# Designing a minibinder against an Mrr-like N-terminal domain

The target was a restriction system protein Mrr-like N-terminal domain-containing protein from Pseudomonadota.

Target sequence: MSVTRSDLTPWILTALNDLGGEAKIVTIAKHIWDKHENDLRSAGDLFYTWQYDMRWAAMKLRQSGKLAASDDTERGRWAIKK

Starting binder sequence: QSIKEEIREAYGRMLDLLDEGKFEELREYAKTNPLLRALIKKNREEVRQLFAEQGGDFPEFFE

Structure prediction before any mutation:
């Protein structure tokens, strides 16, 4: 099974749901690492870039209305849009 | 250390500064880190959007 940057999108949403709908980016990243370490270690270049890729995925989620806009959260926090 | 590990570290430092909104420090870090400048140029449209969405403006890195 191949893991790509697009897998970060559902992983972010799962992490936020597990964390109560809003969390610090560092907490979200730790949650993703704790659940997907083996996938990431096997993912080639994604192992080295996934933290960049998760910020990109979060931006796309904000643009599509699934996460709260940047203006609606404190810096360093992401939230599910209500 | 390998080039891939250097990429991970460069992105990590950039992202820490971006997440905290430390745009002047981010600009200074990019000025002194040729690998980061190359990564920004290689991915310039994505990085430009990411910086702009967070309130940063670094046109000198995207040309």
């Amino acid at each position: 099974m191949s893991v790509t940057r697009s897998d970060l999108t559902p992983w972010i949403l799962t992490a936020l749901n597990d964390l109560g709908g809003e969390a610090k980016i560092v907490t979200i990243a730790k949650h993703i690492w704790d659940k997907h370490e083996n996938d990431l270690r096997s993912a080639g270049d994604l192992f080295y870039t996934w933290q960049y890729d998760m910020r990109w995925a979060a931006m796309k989620l904000r643009q599509s209305g699934k996460l709260a806009a940047s203006d609606d959260t404190e810096r360093g926090r992401w939230a599910i849009k209500k | 250390q390998s080039i891939k590990e250097e990429i991970r570290e460069a992105y990590g430092r950039m992202l820490d500064l971006l997440d905290e909104g430390k745009f002047e420090e981010l600009r200074e870090y990019a000025k002194t880190n040729p690998l980061l400048r190359a990564l920004i140029k290689k991915n310039r449209e994505e990085v430009r959007q990411l910086f702009a969405e967070q309130g940063g403006d670094f046109p000198e890195f995207f040309e």

All structures and binding outcomes here were predicted by computation, and none was measured in an experiment.

## The binder's Gly21 loop and helix 4

The first design carried Gly21→Gln, in a binder loop where the glycine only grazed target Arg75. It ranked far worse than the starting sequence, which remained the working design. The variant could not be placed reliably on the target. So slight a contact does not explain the result, but glycine can adopt backbone angles that other residues resist, and this loop may have needed them.

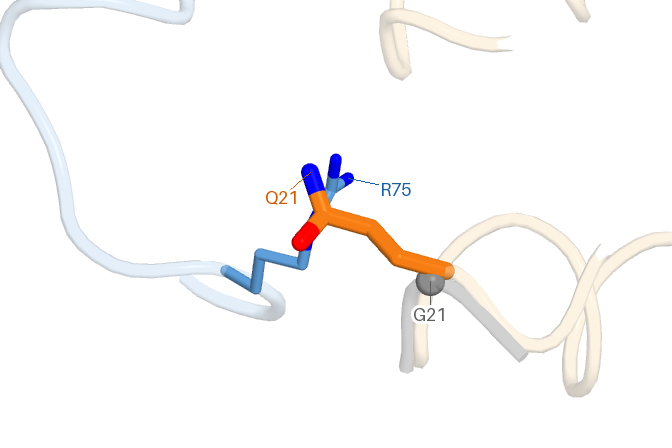
Gly21→Gln overlaid on the working design's pose near target Arg75, with the old residue in gray, the new one in orange and the target's residues in blue. These views use one predicted model apiece and draw its polar contacts as dashes; a bond that most other predictions lack is treated as absent in the text.

Leu50→Ile altered a residue of binder helix 4 that rested against target Tyr52, Arg55 and Met59. The modelled interaction got weaker, and the leucine stayed. Ile50 still reached Tyr52 and Arg55 but lost Met59. Elsewhere, binder Asp19 and Gln49 lost their packing against target Ile25 and Trp56, respectively, although binder Leu18 gained a backbone hydrogen bond to target Arg75. Isoleucine branches closer to the backbone than leucine, so the cost probably came from shape.

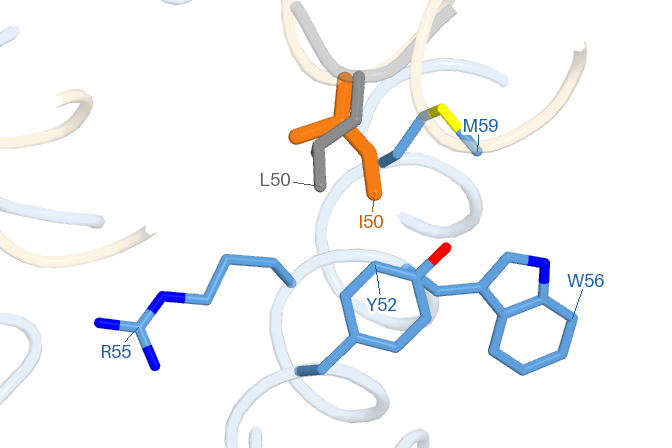
Leu50→Ile among target Tyr52, Arg55, Trp56 and Met59.

One turn along the helix, Glu53→Lys reversed a charge. The glutamate lay against target Met59, formed a salt bridge with Arg62 and hydrogen-bonded to Ser70. This design came out far behind in the prediction, with no dependable binding arrangement. Lysine would bring a positive charge up to Arg62, plausibly turning attraction into repulsion.

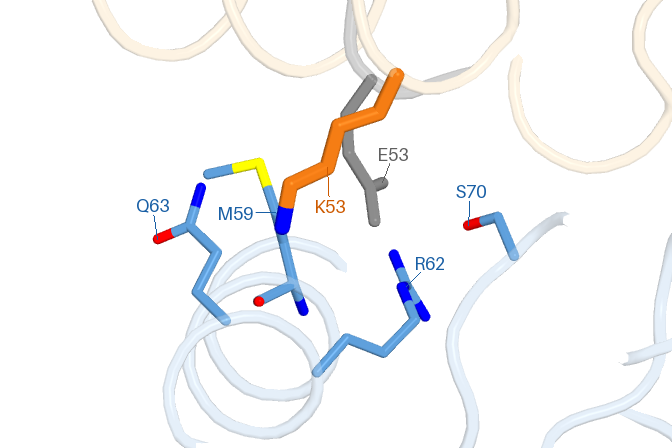
Glu53→Lys overlaid on the working design's pose, with target Met59, Arg62 and Ser70.

Leu50→Phe put an aromatic ring where the binder's leucine met target Tyr52, Arg55 and Met59. The mutation was predicted to weaken binding greatly, and the binder's position became uncertain. The larger, rigid ring was probably more than that space could hold.

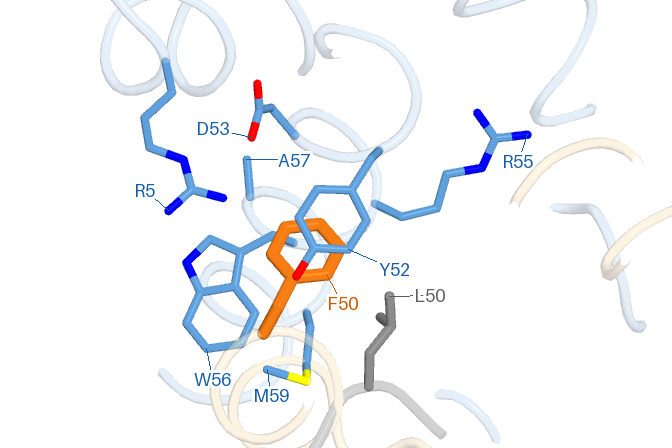
Leu50→Phe set into the working design's pose, with nearby target residues including Tyr52, Arg55, Trp56 and Met59.

## Binder helix 1, Glu53 and the tail

Lys4→Gly removed a side chain near the beginning of binder helix 1, where the lysine formed a salt bridge with target Asp45 and leaned on Tyr48. The design ranked better and became the working design. Gly4 had only a glancing contact with Tyr48, and the salt bridge was gone, so the contacts do not account for the gain. An exposed salt bridge often contributes little, because water competes for both charges, which may be why this one was dispensable.

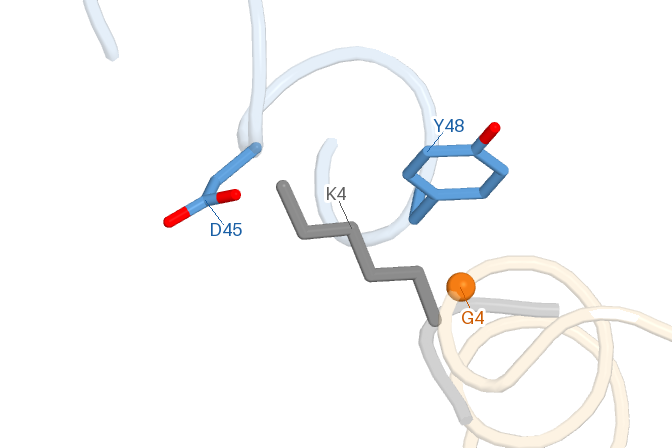
Lys4→Gly beside target Asp45 and Tyr48.

Further along helix 1, Leu15→Ile changed a residue nestled against target Gln51, Tyr52 and Arg55. Compared with the new working design, it ranked far worse, and no trustworthy picture of the complex emerged. As at binder position 50, equal size and similar hydrophobicity were not enough. Leucine's forked tip likely fitted this surface in a way that isoleucine could not copy.

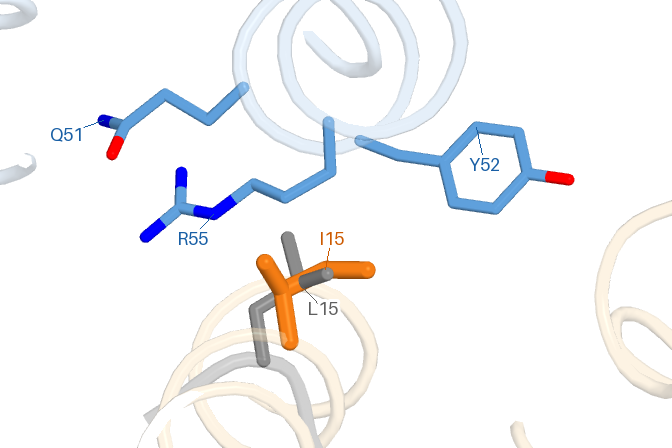
Leu15→Ile superimposed on the working design's pose, facing target Gln51, Tyr52 and Arg55.

Back on helix 4, Glu53→Tyr replaced the glutamate that contacted target Met59, Arg62 and Ser70. The modelled interaction got much weaker, leaving the placement of the binder unresolved. Tyrosine can both pack and hydrogen-bond, but like lysine it offers Arg62 no negative charge. This suggested that losing the salt bridge was costly even without added repulsion.

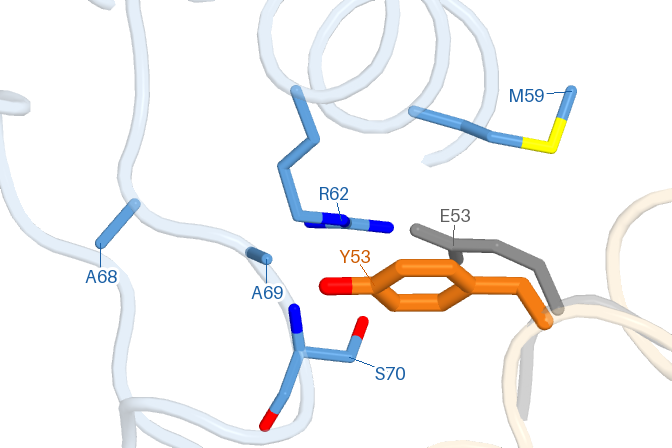
Glu53→Tyr overlaid on the working design's pose near target Met59, Arg62, Ala68, Ala69 and Ser70.

Glu63→Gln neutralized the side chain of the binder's C-terminal residue, which had no lasting contact with the target. The ranking was essentially unchanged, and the working design kept its glutamate. Gln63 found no regular partner either, so side-chain charge at this spot seemed to matter little.

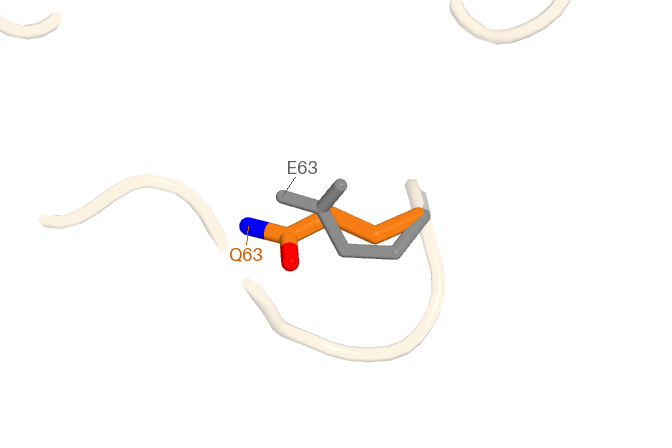
Glu63→Gln, with no target residue close enough to show.

Asp19→Ser shortened and neutralized a helix 1 residue that touched target Ile25 and formed a salt bridge with target Arg55. It was predicted to diminish binding sharply, and the variant had no well-defined place on the target. Serine cannot match the charge of a carboxylate and may have been too short to reach either partner. Because Arg55 also lay against binder Leu15 and Leu50, the aspartate may have helped hold it in position for them.

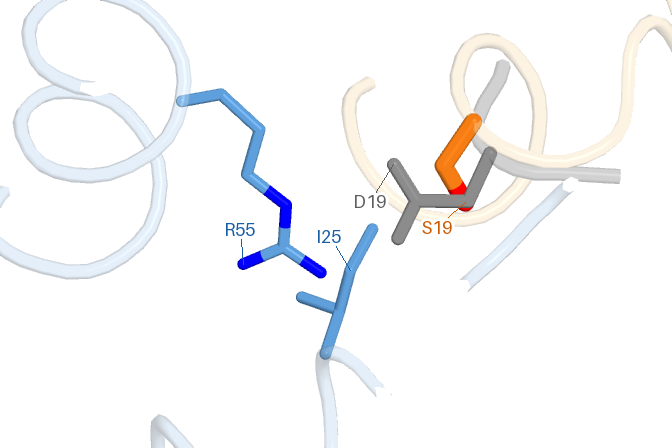
Asp19→Ser set into the working design's pose beside target Ile25 and Arg55.

## The centre of the interface and the supporting fold

Gly12→Val added a small hydrophobic side chain in the middle of binder helix 1, where glycine made no consistent contact with the target. This design came out ahead in the prediction, and Val12 joined Gly4 in the working design. The valine settled against target Gln51, while binder Asp16 gained a salt bridge with target Arg55. Filling unused space probably helped, and replacing a flexible glycine may also have steadied the helix.

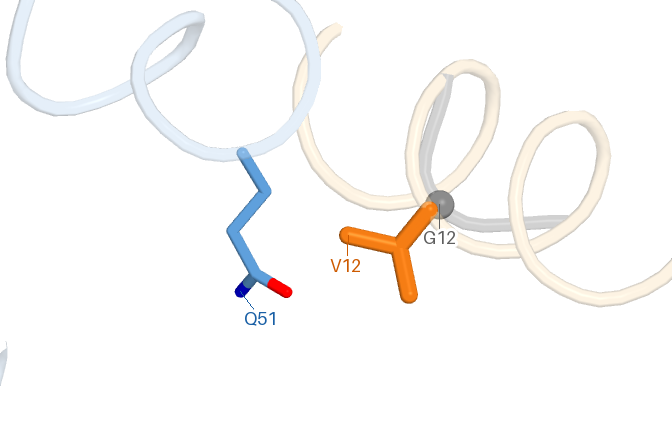
Gly12→Val next to target Gln51.

Leu50→Ala trimmed the helix 4 leucine, which in this working design touched target Trp56 as well as Tyr52, Arg55 and Met59. The design ranked far worse and yielded no reliable complex. A lone methyl group presumably left a gap among those side chains. Taken with isoleucine and phenylalanine, alanine pointed to a site that selected for both the volume and the shape of leucine.

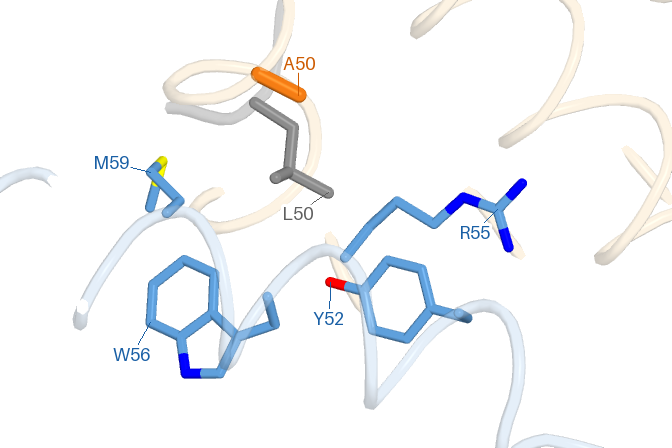
Leu50→Ala superimposed on the working design's pose, with target Tyr52, Arg55, Trp56 and Met59.

Ala30→Ile enlarged a residue in binder helix 2 that had no regular partner on the target. The mutation was predicted to strengthen binding and was carried forward with Gly4 and Val12. Ile30 also stayed out of the interface, but contacts shifted elsewhere. Binder Gln54 gained a hydrogen bond to target Ser70 and lost one to Arg75, binder Asp16 gave up its salt bridge with target Arg55, and binder Leu50 no longer rested on target Trp56. These shifts give no clear reason for the gain, although the larger side chain may have improved packing within the binder.

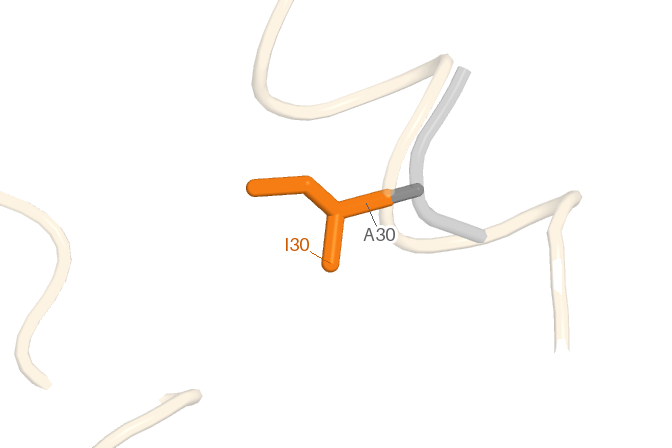
Ala30→Ile, with no target residue near enough to be drawn.

## The binder's interface glutamates

Glu5→Arg reversed a charge early in helix 1, where the working design's glutamate lay against target Tyr48. The modelled interaction got far weaker, and the way the two chains met was left in doubt. Arginine often sits comfortably against tyrosine, so that contact alone does not explain the loss. One possibility is repulsion from binder Arg8, a turn away on the same helix.

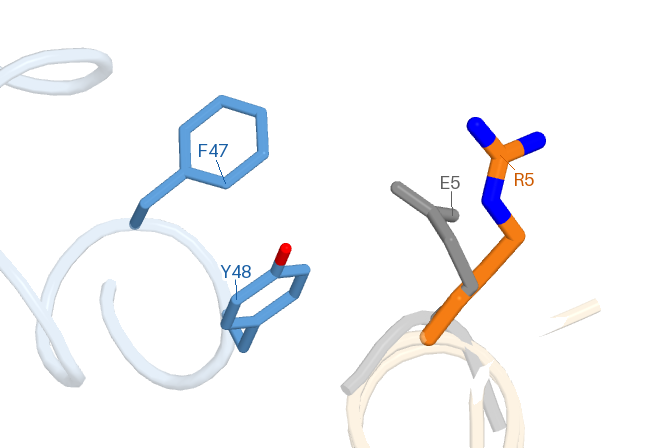
Glu5→Arg overlaid on the working design's pose near target Phe47 and Tyr48.

Glu46→Asp kept the charge of a helix 4 residue while shortening it by one methylene group. The glutamate formed a salt bridge with target Arg5, hydrogen-bonded to Tyr52 and lay alongside Trp56. The design fell far behind in the prediction, and its contacts could not be assigned with any assurance. Charge alone was apparently insufficient, perhaps because only the longer side chain could reach all of these partners at once.

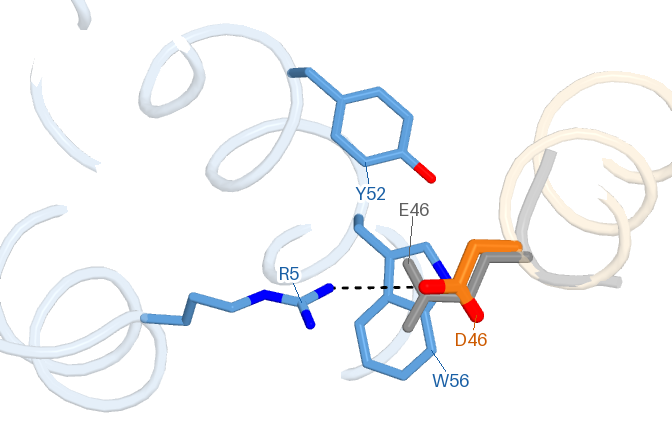
Glu46→Asp with target Arg5, Tyr52 and Trp56.

Glu5→His placed a mostly neutral ring where the binder's glutamate met target Tyr48. It ranked far worse than the working design, without a convincing fit to the target. Repulsion alone could not readily explain both this result and the one for arginine. The shared cause may have been loss of the glutamate itself, whose negative charge suits the beginning of a helix and could pair with binder Arg8.

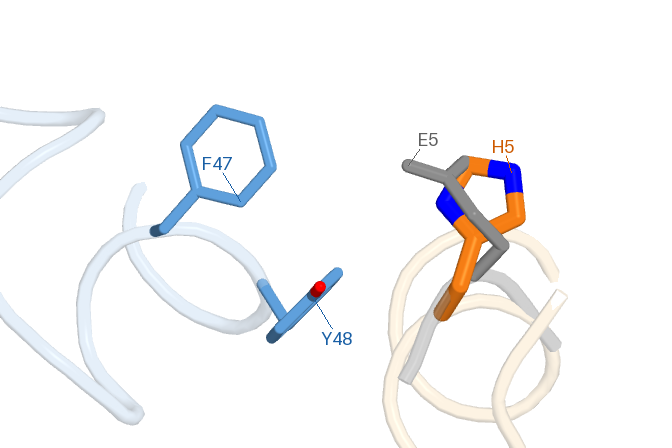
Glu5→His set into the working design's pose beside target Phe47 and Tyr48.

Glu53→Leu substituted a purely hydrophobic side chain for the binder glutamate that engaged target Met59, Arg62 and Ser70. Predicted binding diminished greatly, the binder's orientation was uncertain, and the mutation was not kept. Leucine might suit Met59, but its side chain can form neither the salt bridge nor the hydrogen bond. Lysine, tyrosine and leucine all lacked the carboxylate, the simplest explanation for their similar outcomes.

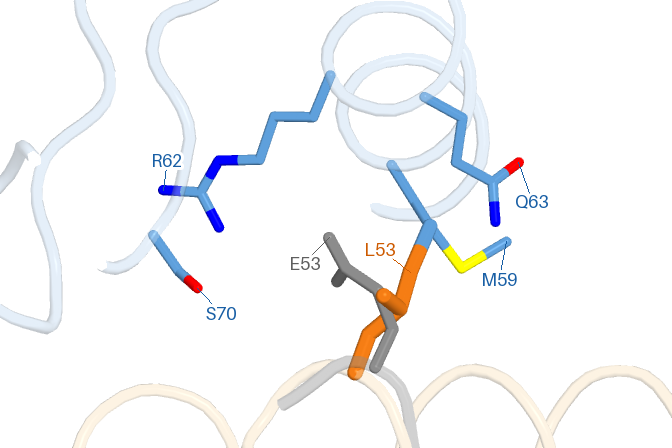
Glu53→Leu near target Met59, Arg62, Gln63 and Ser70.

## The interface as a whole

The best design overall combined Lys4→Gly, Gly12→Val and Ala30→Ile. It ranked far better than the starting binder, and its interface was predicted with confidence.

Final binder sequence: QSIGEEIREAYVRMLDLLDEGKFEELREYIKTNPLLRALIKKNREEVRQLFAEQGGDFPEFFE

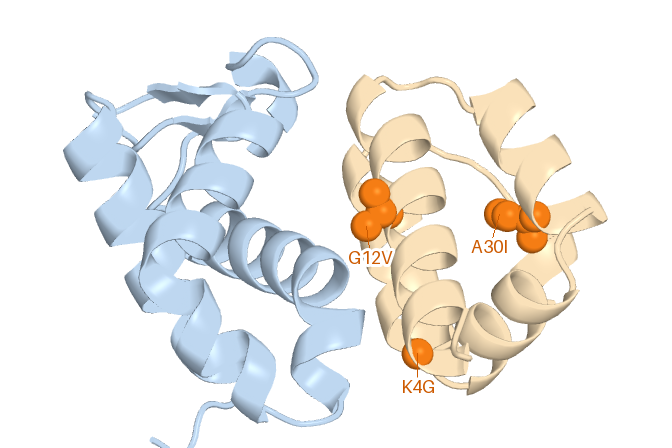
The whole final complex, with the target in pale blue, the binder in pale orange and the side chains that differ from the start as orange spheres.

The predictions favored a binder that laid helices 1 and 4 across the target, with closely fitted hydrophobic residues at the centre. Binder Leu15 and Leu50 both met target Tyr52 and Arg55, and leucine outranked every alternative tried at either position. A small hydrophobic residue, valine, at binder position 12 extended this patch over target Gln51. Binder Arg8, Tyr11, Asn43, Val47, Gln49 and Gln54 also made contacts, but their preferences went untested.

Around that centre, the predictions favored acidic side chains facing the target's arginines: binder Asp19 for Arg55, Glu46 for Arg5 and Glu53 for Arg62, with glutamate's full length preferred at position 46. They also favored glutamate at binder position 5 beside target Tyr48, glycine at positions 4 and 21, and isoleucine at position 30, for reasons the contacts left unclear. The changes to avoid, by these predictions, were neutralizing or reversing the interface acids, shortening Glu46, replacing the loop glycine, and altering the size or branching of the central leucines.